How does a nanobody grip a patch where a helix ends, the chain turns and a strand follows? This site on a DUF1413 domain-containing protein from Psychrilyobacter mixes charged side chains, nonpolar ones and exposed backbone, so a binder must cover greasy surface without leaving polar groups unpaired. All effects on binding described here, like the structures themselves, are computed rather than measured.

Target sequence: MEAYLEVALKEIKQLKSGENFTLQELFKNYEWESLDIMKRTTLERMFLHAVESGEAQGIIILKKNQEGQQVYQKE

Starting nanobody: QVQLQESGGGLVQPGGSLRLSCAASGFVFSVVQYRWYRQAPGEEREFVAFISVGYGTTNYADSVKGRFTISRDNGKNTLYLQMNSLKPEDTAVYFCVANSRSVNPSWGQGTQVTVSS

Numbering is sequential along each chain and follows no antibody scheme. At the start, CDR1 and CDR2 lie mainly against the target's helix end around Glu52, CDR3 follows target Ile60 to Lys63, and the framework meets target Glu75. Each mutant is built on and compared with the baseline, the best design so far.

## Positions 55 and 102

What does Tyr55Gln+Ser102Gln do? In CDR2, Tyr55 hydrogen-bonds to target His49 and rests against it and Ser53. In CDR3, Ser102 hydrogen-bonds to target Gln70.

The mutant ranks far worse. No reliable bound structure emerges, so neither glutamine can be singled out.

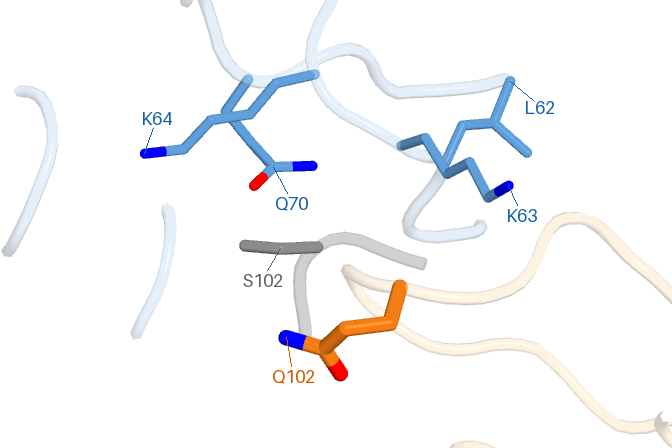
Ser102Gln with target Leu62, Lys63, Lys64 and Gln70, the old side chain in gray, the new in orange and the target's residues in blue. Each close-up shows one of several predicted models, with close polar atoms joined by dashes; the text follows the consensus of the predictions, so the two can differ.

## Positions 55 and 103

How does Tyr55Arg+Val103Trp compare? It replaces the same tyrosine and a CDR3 valine that only grazes target Ile61, Leu62 and Lys63.

Predicted affinity is about level, and the baseline stays. Arg55 finds no lasting partner and Trp103 remains marginal. Target Glu52 loses packing from binder Val32, Gln33 and Arg101 but gains packing and a backbone hydrogen bond from binder Val53, while Arg101 meets target Leu48. These exchanges may cancel out.

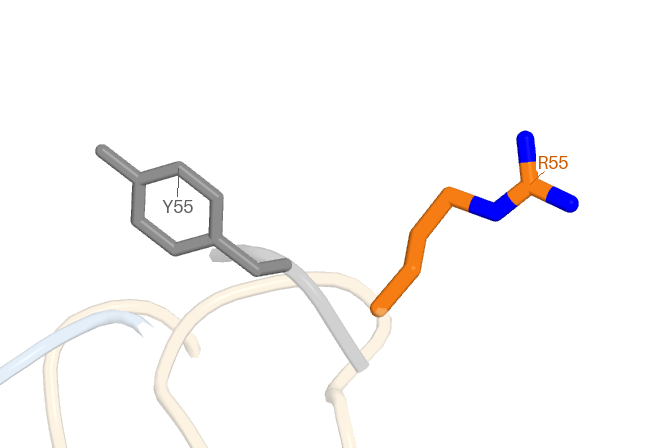
Tyr55Arg, with the old binder overlaid on the new pose and no target residue near enough to draw.

## Position 99

What happens with Asn99Ile, at a CDR3 position that lightly brushes target Ile60 and Ile61?

The predicted loss is large, and the binder's placement becomes uncertain. Although those target side chains are nonpolar, the asparagine's amide may be needed near the backbone or to shape the loop.

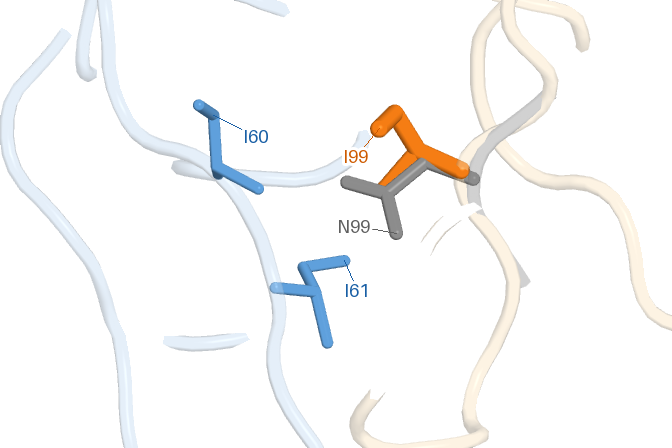
Asn99Ile overlaid on the earlier pose, with target Ile60 and Ile61.

## Positions 100 and 104

How does CDR3 respond to Ser100Tyr+Asn104Phe? Ser100 scarcely reaches target Ile61, while Asn104 lies against target Lys63 and hydrogen-bonds to its backbone.

The calculation strongly disfavors the pair and gives no trustworthy complex. Phenylalanine cannot make that hydrogen bond, though the bulk of either ring could also matter.

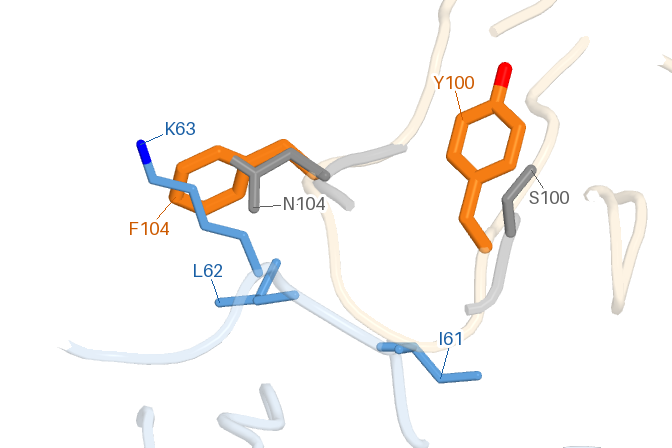
Ser100Tyr+Asn104Phe on the earlier pose, with target Ile61, Leu62 and Lys63.

## Positions 33 and 55

What follows from Gln33Lys+Tyr55Thr? Gln33 in CDR1 hydrogen-bonds to the backbone of target Val51 and leans on Glu52. Tyr55 still meets target His49 and Ser53.

Predicted affinity decreases sharply, with no dependable pose. Placing a charge close against the target could be costly, but the threonine's share is unknown.

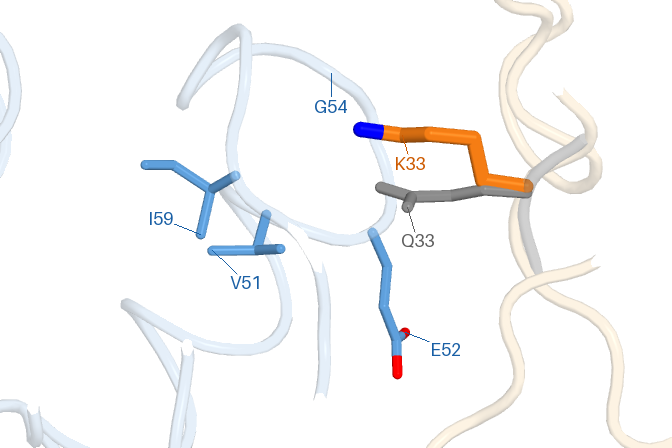
Gln33Lys on the earlier pose, with target Val51, Glu52, Gly54 and Ile59.

## Positions 102 and 103

What about Ser102Asp+Val103Gln, which replaces the serine bonded to target Gln70 and the valine skimming target Ile61 to Lys63?

This mutant ranks better and becomes the baseline. Asp102 sits against target Lys64 and hydrogen-bonds to its backbone, while Gln103 stays peripheral. A carboxylate plausibly suits a backbone NH beside a positive side chain, although the two changes are not tested separately.

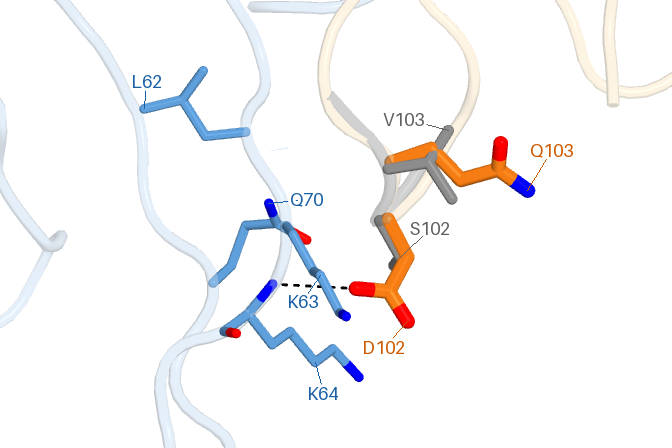
Ser102Asp+Val103Gln with target Leu62, Lys63, Lys64 and Gln70.

## Positions 99 and 105

How does Asn99Leu+Pro105Phe fare? In the new baseline, Asn99 touches target Ile61 and hydrogen-bonds to its backbone, and Pro105 of CDR3 rests on target Ile60.

It is expected to be a much weaker binder and cannot be placed reliably. Leucine, like isoleucine earlier, lacks the amide, which suggests that position 99 needs hydrogen bonding. Removing proline may also loosen the loop.

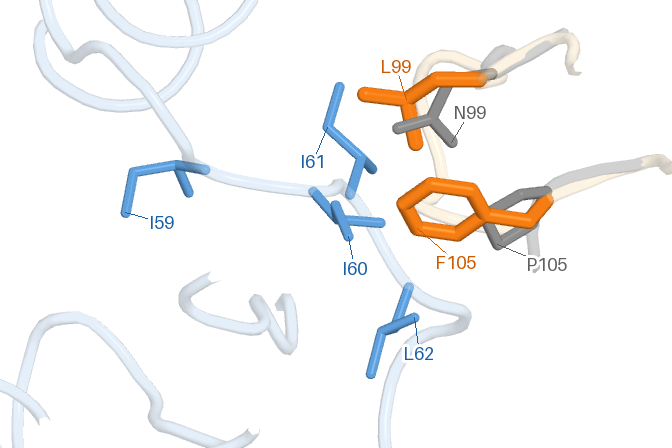
Asn99Leu+Pro105Phe on the earlier pose, with target Ile59 to Leu62.

## Positions 52 and 104

What is the effect of Ser52Arg+Asn104Met? Ser52 in CDR2 touches target Ser53, and Asn104 bonds to the backbone of target Lys63.

A large predicted loss follows, without a credible structure. Methionine gives up the amide and arginine needs far more room than serine, so either could be responsible.

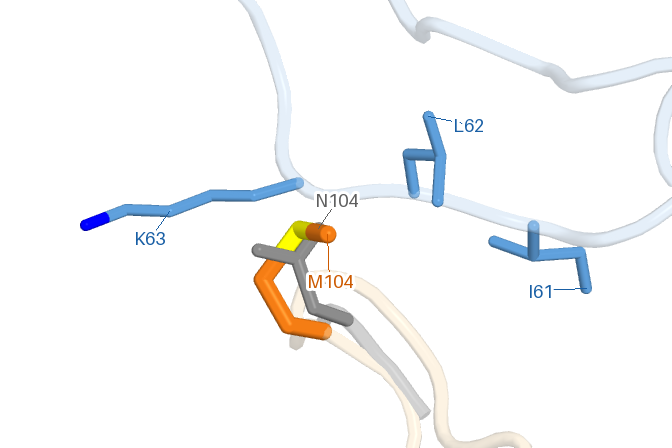
Asn104Met on the earlier pose, with target Ile61, Leu62 and Lys63.

## Amide length at 104

What if Asn104Gln lengthens the side chain that bonds to the backbone of target Lys63?

Predicted affinity decreases. Gln104 lies against target Leu62 and Lys63 but loses the hydrogen bond, while binder Gln33 gains one to the backbone of target Glu52. The extra carbon probably carries the amide past its partner.

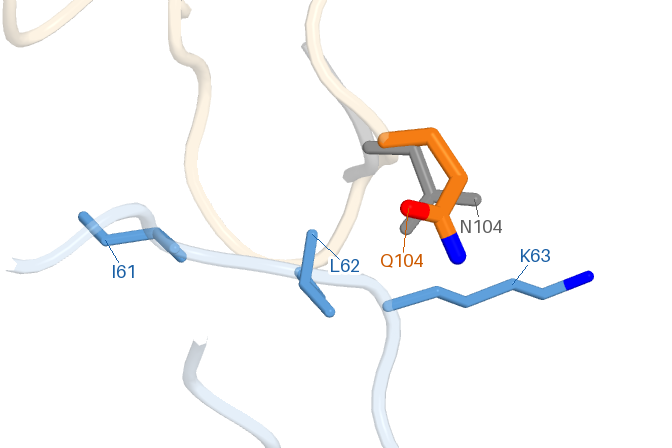
Asn104Gln with target Ile61, Leu62 and Lys63.

## Position 55 alone

How does Tyr55Leu rank, with an aliphatic side chain replacing the ring that bonds to target His49 and touches Ser53?

The calculation favors it, and Leu55 joins the baseline. The leucine makes only glancing contact with target Ser53, so contacts do not explain the gain. The hydrogen bond to His49 appears dispensable.

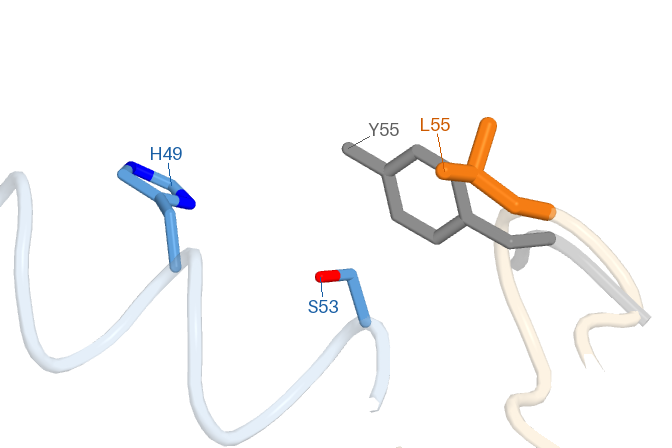
Tyr55Leu with target His49 and Ser53.

## Charge at 104

What does Asn104Asp do, keeping the size of the group bonded to the backbone of target Lys63 while adding negative charge?

The mutant ranks worse, even though Asp104 keeps the hydrogen bond. The contacts offer no explanation, but a carboxylate may pay more than an amide to shed water here.

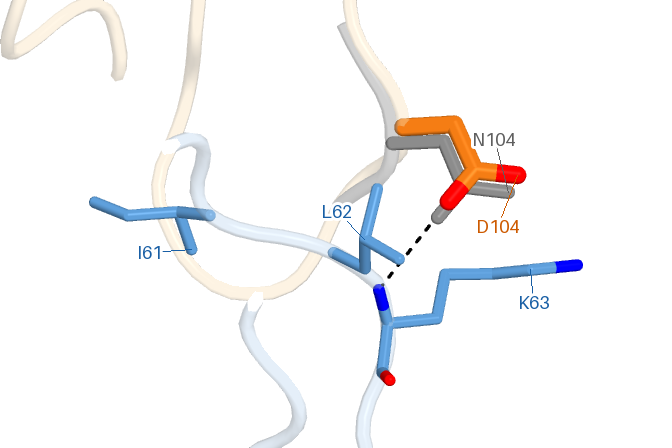
Asn104Asp with target Ile61, Leu62 and Lys63.

## Positions 33 and 100

What comes of shortening two side chains with Gln33Asn+Ser100Gly? Gln33 bonds to the backbone of target Val51 and touches Glu52, while Ser100 just grazes target Ile61.

The pair is heavily disfavored by the calculation, and its pose is unresolved. Asparagine may fall short of the backbone, or glycine may make CDR3 too flexible.

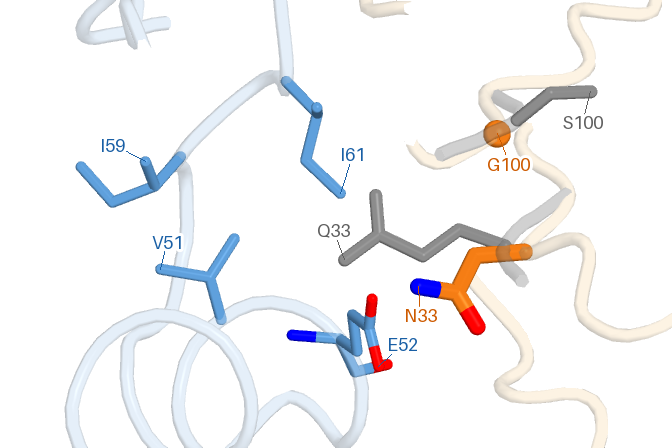
Gln33Asn+Ser100Gly on the earlier pose, with target Val51, Glu52, Ile59 and Ile61.

## Positions 52 and 103

Where does Ser52Tyr+Gln103Arg lead? Binder Ser52 now touches target Ser53 and bonds to its backbone, and Gln103 skims target Ile61 to Lys63.

Predicted affinity increases, and both changes carry forward. Tyr52 nestles against target Val51, Glu52 and Ile61 and hydrogen-bonds to the backbone of Ile59, whereas Arg103 hardly reaches target Lys63.

The binder also shifts. Its Val32 moves from target Glu52 to Ile61, and its Gln33 leaves target Val51 and Glu52 to bond with the backbone of Ile59 and Ile61. Tyrosine seems suited to this spot between helix and strand, offering a ring for nonpolar surface and a hydroxyl for backbone, though Arg103 may contribute too.

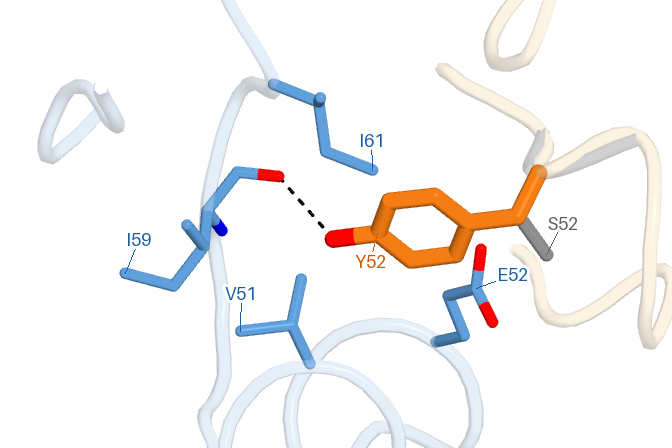
Ser52Tyr, with the old binder overlaid on the new pose beside target Val51, Glu52, Ile59 and Ile61.

## Positions 55 and 100

How does the shifted interface take Leu55Trp+Ser100Arg? Leu55 now rests on target Glu52 and Ser53, and Ser100 lightly brushes target Ile61 to Lys63.

The result is a large predicted loss. Trp55 adds contact with target His49, and Arg100 stays marginal. Binder Phe50 gains target Ile60 and Tyr52 bonds to the backbone of target Val51, but Asn104 loses its packing against target Lys63. These contacts do not readily explain so large a drop, a reminder that added contact need not raise predicted affinity.

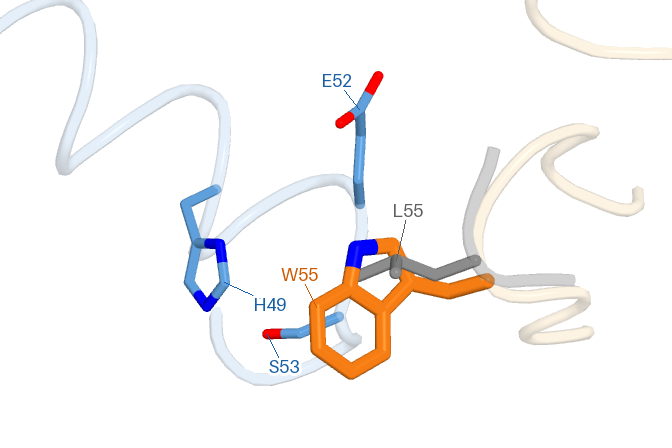
Leu55Trp with target His49, Glu52 and Ser53.

## Position 52 alone

What happens when Tyr52Arg replaces the side chain that touches target Val51, Glu52 and Ile61 and bonds to the backbone of Ile59?

The mutant ranks far worse and has no well-defined pose. This single change shows that the residue at 52 matters to the prediction. Despite the nearby glutamate, a flexible, charged side chain probably fits this partly nonpolar spot poorly.

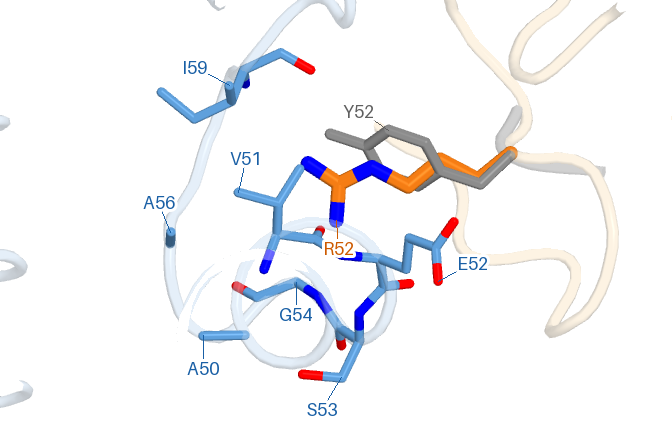
Tyr52Arg on the earlier pose, with target residues including Val51, Glu52, Ser53 and Ile59.

## Positions 35 and 103

What does Arg35Trp+Arg103Gln bring? Arg35 in CDR1 lies against target Ile60, while Arg103 only grazes target Lys63.

Predicted affinity falls steeply, and no reliable complex results. Since earlier baselines tolerate Gln103, the bulky tryptophan is the likelier cause, though it is not tested alone.

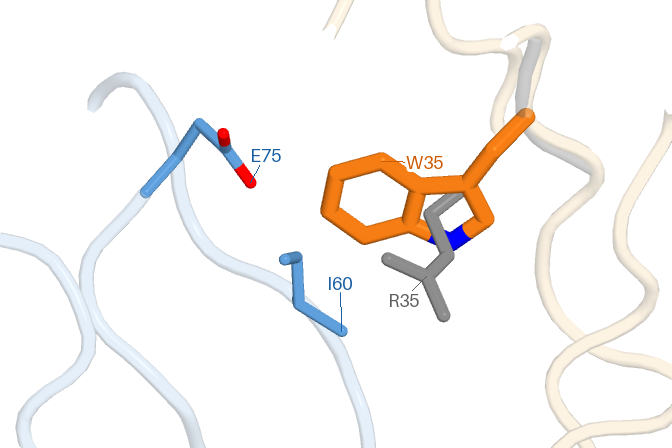
Arg35Trp on the earlier pose, with target Ile60 and Glu75.

## Positions 33 and 57

How does Gln33Phe+Thr57Tyr compare? Gln33 bonds to the backbone of target Ile59 and Ile61. Thr57 in CDR2 bonds to the backbone of target Glu52 and touches Ser53.

This mutant is expected to be a far weaker binder, and its placement is uncertain. Phenylalanine cannot replace the amide's hydrogen bonds, and tyrosine may be too large for threonine's place.

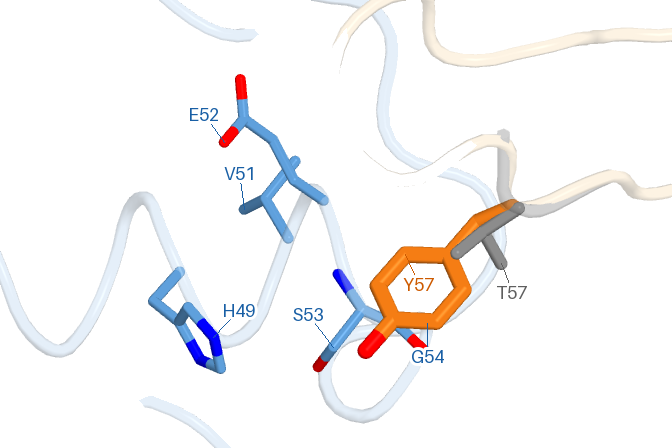
Thr57Tyr on the earlier pose, with target His49 and Val51 to Gly54.

## The resulting design

Which design ranks best overall? It carries Ser52Tyr+Tyr55Leu+Ser102Asp+Val103Arg, ranks far better than the start and has a confidently predicted interface.

Final sequence: QVQLQESGGGLVQPGGSLRLSCAASGFVFSVVQYRWYRQAPGEEREFVAFIYVGLGTTNYADSVKGRFTISRDNGKNTLYLQMNSLKPEDTAVYFCVANSRDRNPSWGQGTQVTVSS

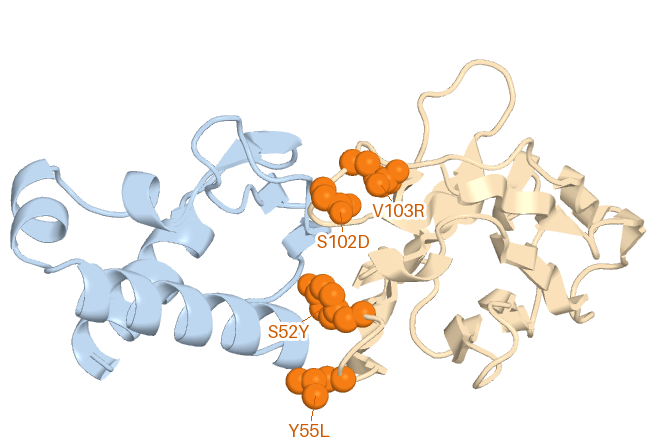
The final complex, with the target pale blue, the binder pale orange and the side chains that differ from the start as orange spheres.

What does this target want from a binder? The predictions favor neutral polar side chains that reach its exposed backbone: binder Gln33 and Asn99 along the strand, Thr57 at the helix end, and Tyr52 between them, combining a hydrogen bond with aromatic packing. Around these, binder Val32, Arg35 and Phe50 cover target Gly58 to Ile61, binder Tyr37 and Phe47 meet target Glu75, and binder Arg101 hydrogen-bonds to target Gln70 and the backbone of Lys64, despite that lysine's like charge.

The calculation prefers leucine to tyrosine at binder position 55, and asparagine to glutamine or aspartate at 104. Asp102 and Arg103 each arrive in a favored pair, but neither is among the main final contacts, so their own value is uncertain.

The predictions argue against isoleucine at 99 and arginine at 52. With less certainty, because the changes come in pairs, they also disfavor replacing Gln33 or Ser100, putting nonpolar side chains at 104, and adding large rings at 35 or 57.